# Variants of a minibinder against a Streptomyces substrate-binding protein

A tryptophan on a helix, next to a strand with backbone free for pairing, marked this site on the target, a BMP family ABC transporter substrate-binding protein from Streptomyces. All structures and changes in binding were predicted by computation, and none was checked by measurement.

Target sequence, possibly a single domain: MAGVIGVLVWLLGSDPAAARPPRPVSHVDTATRACLLTSTDSDPGVARTWAAMRQLAAGGTSSVVVQRYHLPDEADGATYVNTLVQLRCSTIVSTGAGARAAVATTLAAGHPRGVRFAVVADRPVAGATRVDPGSVSAQALAGLIGRRERP

Starting binder, 67 residues: QNIEEFSEEDLIEIIKDARKDGNKEDLKKFIKELKKYGPKIEIFHKGKLYKVGNVELYISQLKKLLQ

In the starting model, the binder's first strand paired with the target's backbone at Val66 and Arg68, bringing binder Glu42 and Phe44 against that tryptophan, Trp50. The binder's second helix covered target Tyr69 and Tyr80, while its first helix and the following loop ran past target Val28, Arg33 and Gln86. Each round was compared with the incumbent, the best design up to that point.

## Round 1: L49Y

L49Y was predicted to weaken binding and was dropped. Leu49, on the binder's second strand, had only grazed target Trp50 and Arg54. Tyrosine lay against both and hydrogen-bonded to the tryptophan, so the contacts did not explain the loss.

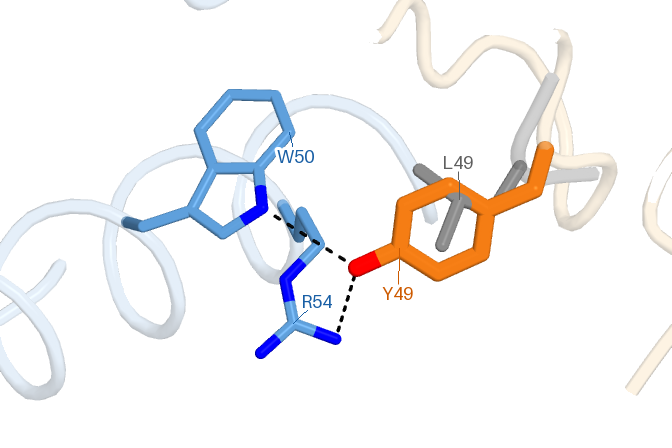
L49Y beside target Trp50 and Arg54, with the old side chain in gray, the new one in orange and target residues in blue. The close-ups each come from a single predicted structure, whose polar contacts are dashed; the text follows the consensus of the predictions, so the two can differ.

## Round 2: E4Q

With E4Q, computed binding stayed about level, and the starting design remained the incumbent. Neither glutamate nor glutamine at this binder loop position kept any contact with the target, which probably made the charge unimportant.

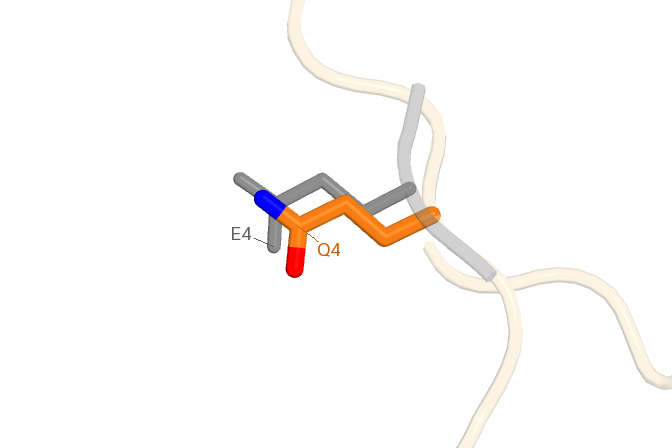
E4Q, with the old binder laid onto the new pose and no target residue near enough to draw.

## Round 3: E33S

E33S was computed to be strongly favorable and was carried forward. Glu33, on the binder's second helix, had rested against target Ala75 and Tyr80 and hydrogen-bonded to the backbone of target Asp76. Serine kept only Tyr80 as a partner but now formed a hydrogen bond with it. A small, neutral hydroxyl plausibly suited this spot better than a long acid close to a target aspartate. Elsewhere, target Gln86 gained contact with binder Ala18 and lost a hydrogen bond with binder Asn23.

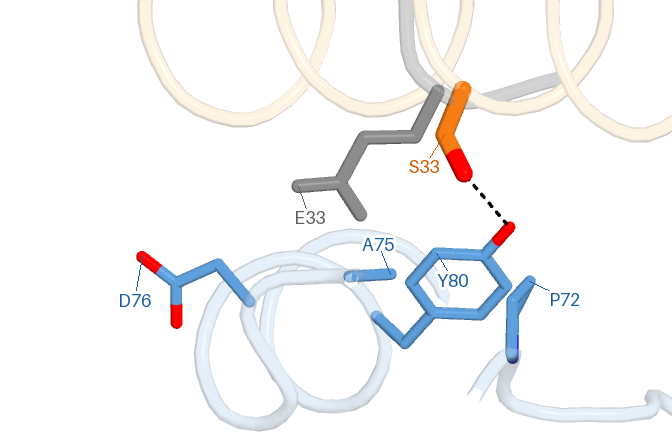
E33S among target Pro72, Ala75, Asp76 and Tyr80.

## Round 4: I14L

Computed binding went up with I14L, which joined E33S in the incumbent. On the binder's first helix, both isomers touched target Val28 and made a backbone hydrogen bond to target Arg33, but leucine also nestled against that arginine. Branching one carbon farther from the backbone may have improved the fit. Binder Asp10 also reached target Val28, and binder Asp17 gained a salt bridge with target Arg33.

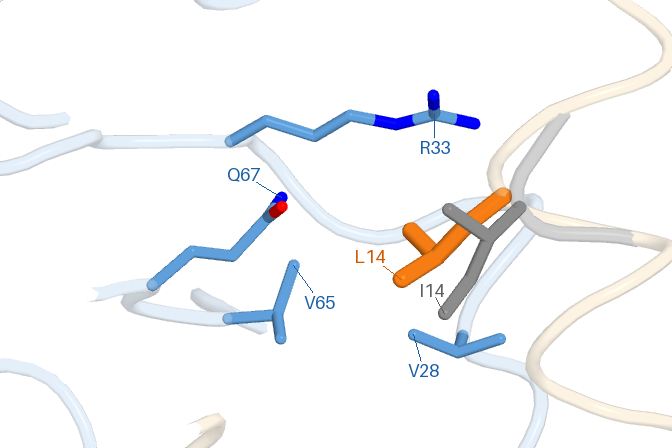
I14L with target Val28, Arg33, Val65 and Gln67.

## Round 5: E13D/Y37P

The pair E13D/Y37P was expected to hurt binding greatly and was discarded. Glu13, on the binder's first helix, had sat near the like charge of target Asp29, whereas aspartate only brushed target Arg23 and Val25. On the binder's second helix, proline lost the contact Tyr37 had made with target Pro72. Binder Arg19 also let go of target Val85 and Arg113, although binder Lys36 gained a salt bridge with target Glu74. Proline may have distorted the helix, but neither mutation was tested alone.

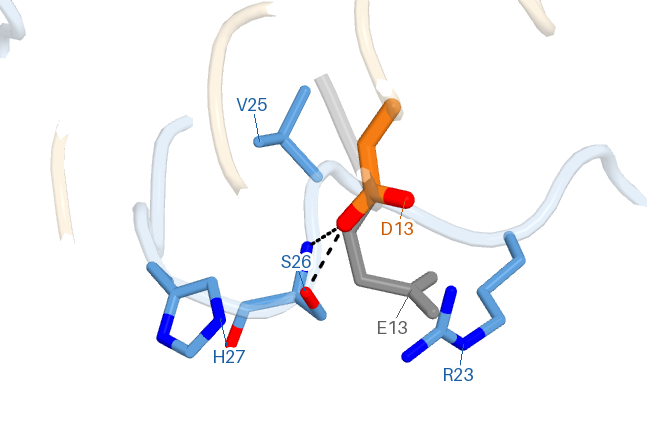
E13D near target Arg23, Val25, Ser26 and His27, with the old binder laid onto the new pose.

## Round 6: I12K

I12K was computed to be neutral and was not retained. Although it lay on the binder's first helix, neither side chain engaged the target steadily. A new contact between binder Leu14 and target Gln67 brought no evident benefit.

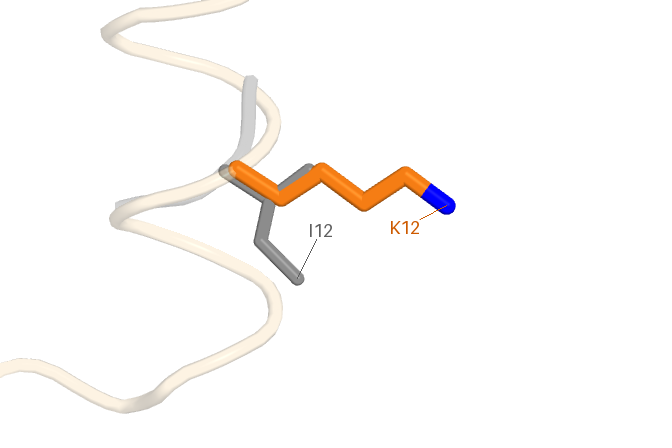
I12K, with no target residue close enough to be shown.

## Round 7: K40E

The charge reversal K40E left predicted binding essentially unchanged, and the incumbent stood. Either residue in this binder loop leaned on target His70. Glutamate came near the negative charge of target Asp41, and binder His45 lost its hydrogen bond to target Ser63, yet both changes appeared to be tolerated.

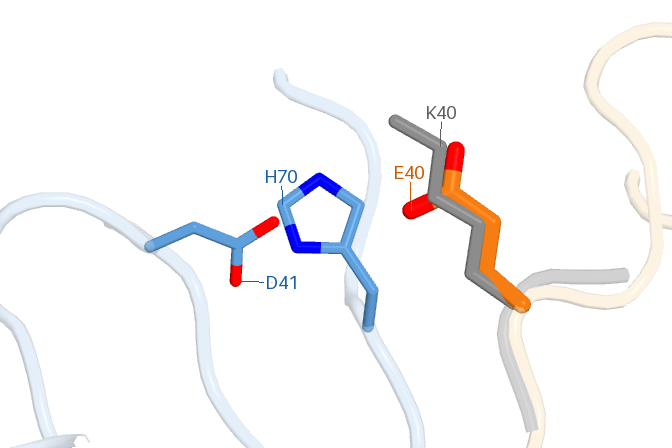
K40E next to target Asp41 and His70.

## Round 8: I15F

I15F was expected neither to help nor to hurt, and was set aside. The larger side chain, on the binder's first helix, turned a glancing touch of target Leu87 into fuller contact, and binder Glu9 settled along target Pro24, Val25 and Ser26. However, binder Leu14, Ala18 and Arg19 lost interactions with target Arg33, Gln86 and Val85, respectively. The gains and losses may have cancelled.

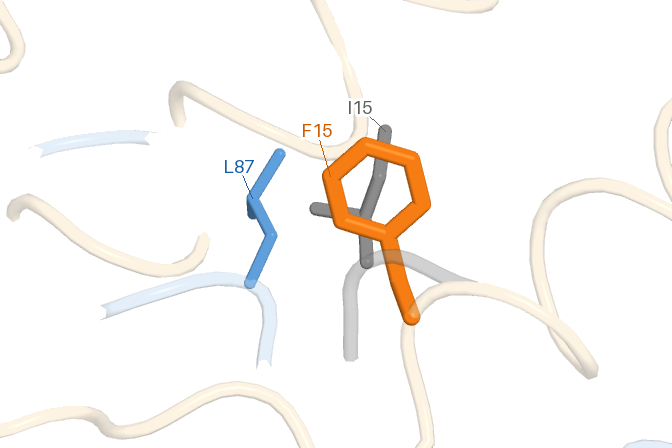
I15F beside target Leu87.

## Round 9: D26H

Computed binding hardly moved with D26H, so the aspartate stayed. From the binder's second helix, Asp26 had hydrogen-bonded to target Thr79 and Asn82. Histidine touched both, along with target Ala78, but bonded only to the threonine. Binder Arg19 gained a hydrogen bond to target Gln86, while binder His45 lost its bond to target Ser63. A negative charge seemed dispensable here.

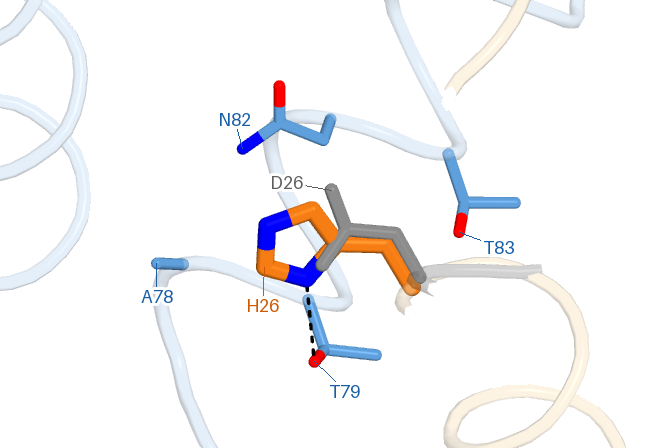
D26H with target Ala78, Thr79, Asn82 and Thr83.

## Round 10: H45S

H45S was predicted to make little difference and was not adopted. His45, on the binder's first strand, had contacted target Ser26, Val28 and Val65 and hydrogen-bonded to target Ser63. Serine retained only Val65. Either the histidine's other contacts were worth little, or new ones, from binder Leu14 to target Gln67 and binder Arg19 to target Gln86, made up for them.

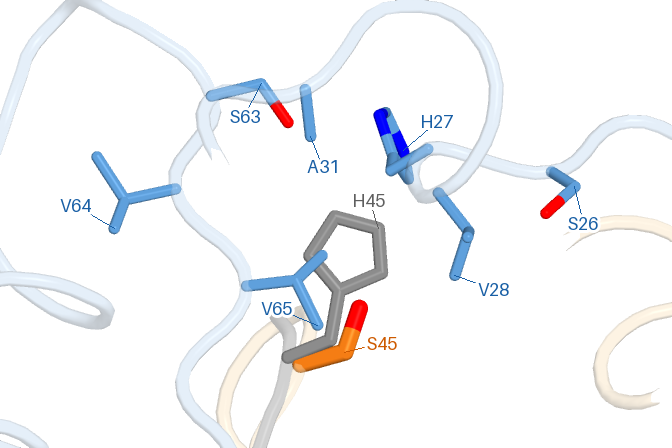
H45S amid target Ser26, Val28, Ser63, Val65 and their neighbors.

## Round 11: L14R

L14R was computed to be strongly unfavorable, and leucine was kept. The new arginine on the binder's first helix still lay against target Arg33, but without leucine's contact with target Val28 or its backbone hydrogen bond. Binder Asp10 also came away from that valine. Bringing positive charges together while giving up a nonpolar contact was the likely cost.

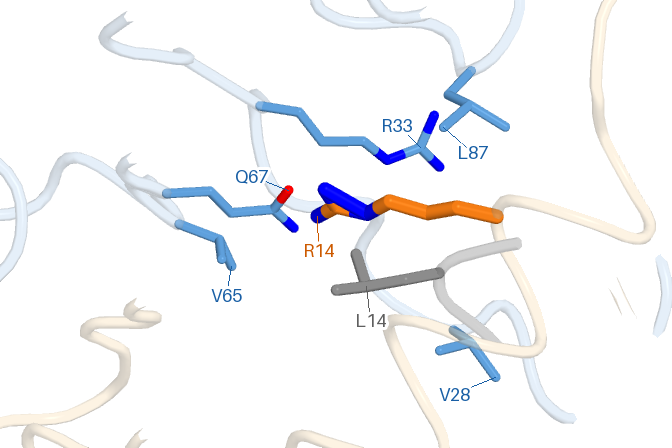
L14R with target Val28, Arg33, Val65, Gln67 and Leu87.

## Round 12: L14G

Computed binding went down with L14G, leaving the incumbent in place. Glycine had no side chain to offer target Val28 and only skimmed target Arg33, with the backbone hydrogen bond gone. Binder Asp10 and Ala18 lost touch with target Val28 and Leu87, respectively. Since no charge was introduced, the result suggested that leucine itself contributed, through its bulk or by steadying the helix.

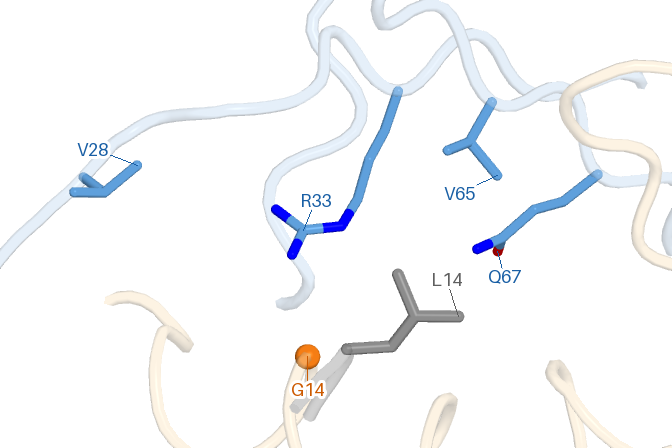
L14G near target Val28, Arg33, Val65 and Gln67.

## Round 13: E13Q/H45Y

Together, E13Q/H45Y were predicted to strengthen binding, and both entered the incumbent. On the binder's first helix, glutamine rested against target Asp29, where glutamate had faced a like charge. On its first strand, tyrosine kept histidine's contacts with target Val28 and Val65 but dropped those with target Ser26 and Ser63. Binder Ala18 also left target Leu87. Relief of repulsion and a larger ring over the valines were both plausible causes, and their shares could not be separated.

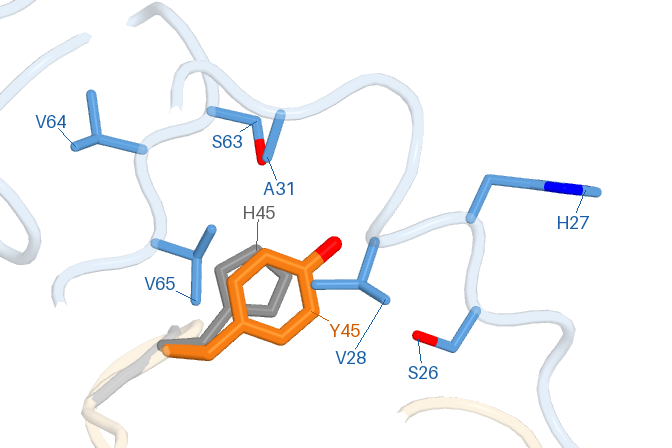
H45Y with target residues including Ser26, Val28, Ser63 and Val65.

## Round 14: L14V

L14V was predicted to weaken binding sharply and was rejected. Valine preserved the backbone hydrogen bond to target Arg33 but no longer fitted against that residue or target Val28. Binder Asp10 lost target Ser26 and Val28, and binder Leu49 lost target Trp50, though binder Tyr45 picked up target Ser63 and Val64. Shorter than leucine and branched near the backbone like isoleucine, valine apparently lacked the reach and shape for this spot.

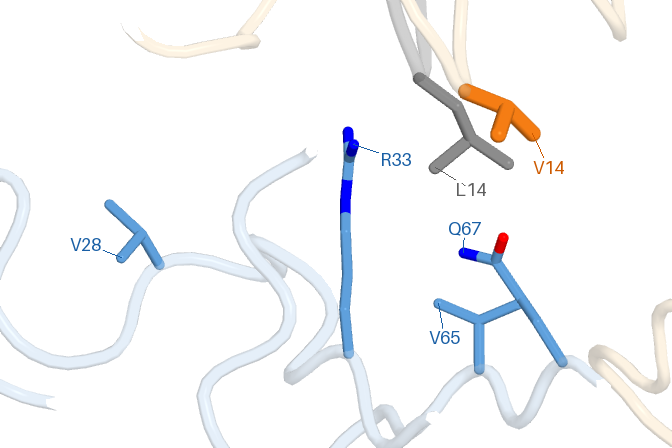
L14V alongside target Val28, Arg33, Val65 and Gln67.

## Round 15: D10M/R19L

With D10M/R19L, computed binding went down steeply, and neither mutation was kept. Methionine, on the binder's first helix, still touched target Val28 but lacked aspartate's hydrogen bond to target Ser26. In the following loop, binder Arg19 had stretched along target Val85, Gln86 and Arg88 and hydrogen-bonded to the target backbone at Gln86 and Arg113. Leucine held none of these contacts. Neighboring interactions shifted too, and binder Asp26 parted from target Thr79. Losing the arginine's network looked the likelier cause, although no variant isolated it.

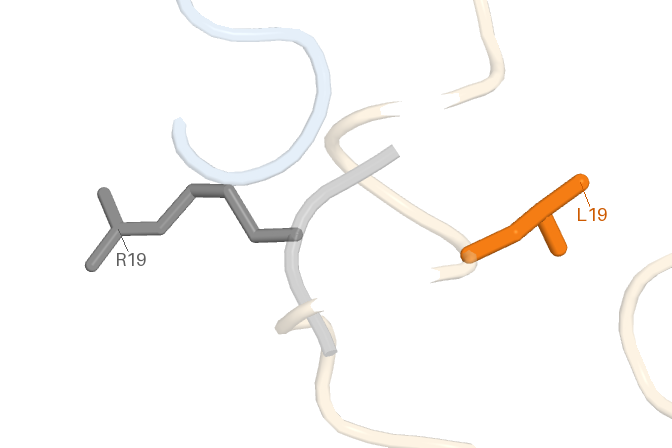
R19L, with the old binder laid onto the new pose and no target residue within drawing range.

## Round 16: D26A/Y45K

D26A/Y45K was expected to hurt binding severely and did not replace the incumbent. Binder Asp26 had tied the second helix to target Thr79 and Asn82, and binder Tyr45 had covered target Val28 and Val65. The variant could not be placed reliably on the target, so its contacts were unknown. Alanine cannot form side-chain hydrogen bonds, and lysine's charge may have suited the valines poorly, but either mutation or both could have been responsible.

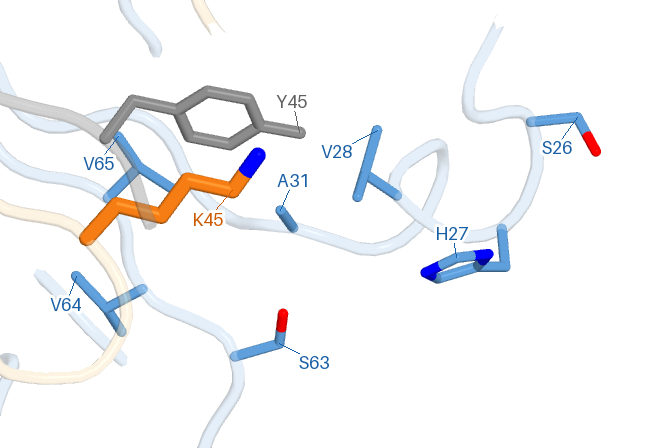
Y45K with target Ser26, Val28, Ser63, Val65 and nearby residues.

## The final design and what the target favored

The best design was that of round 13, which carried E13Q/I14L/E33S/H45Y. Its computed binding was far better than that of the start, and its interface was predicted with confidence.

Final binder: QNIEEFSEEDLIQLIKDARKDGNKEDLKKFIKSLKKYGPKIEIFYKGKLYKVGNVELYISQLKKLLQ

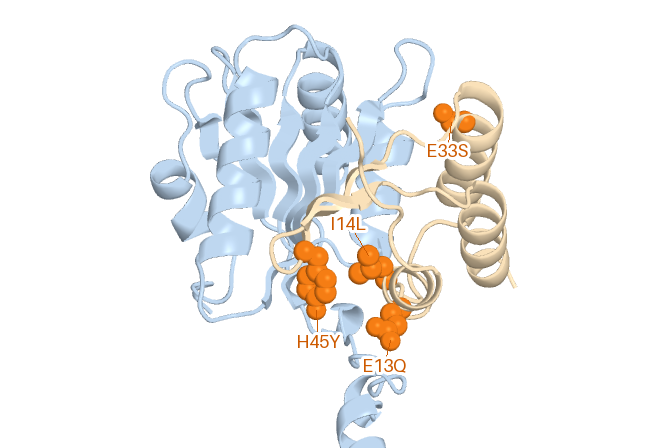
The whole final complex, with the target in pale blue, the binder in pale orange and side chains that differ from the start as orange spheres.

The modelled interface rested on strand pairing through binder Glu42 and Phe44. The glutamate also bonded to target Trp50 and Arg68, while the phenylalanine lay among target Trp50, Arg54, Ala57, Ala58 and Val66. Binder Phe30 supplied another ring against target Tyr69, Tyr80 and Thr83. These positions were never varied, so their importance was inferred from contacts alone.

Among the binder positions tested, the predictions most clearly favored a small hydroxyl side chain over glutamate at 33, facing target Tyr80, and leucine at 14, spanning target Val28 and Arg33. As a pair, they favored neutral glutamine at 13 beside target Asp29 and aromatic tyrosine at 45 over target Val28 and Val65. Less directly, they supported keeping arginine at 19 and a hydrogen-bonding side chain at 26.

The predictions disfavored a short, β-branched or positively charged residue at binder position 14, tyrosine at 49, and the combinations E13D/Y37P, D10M/R19L and D26A/Y45K. Overall, they favored side chains that matched the local shape and kept like charges away from target Asp29, Arg33 and Asp76, while extra contacts alone were no guarantee of a gain.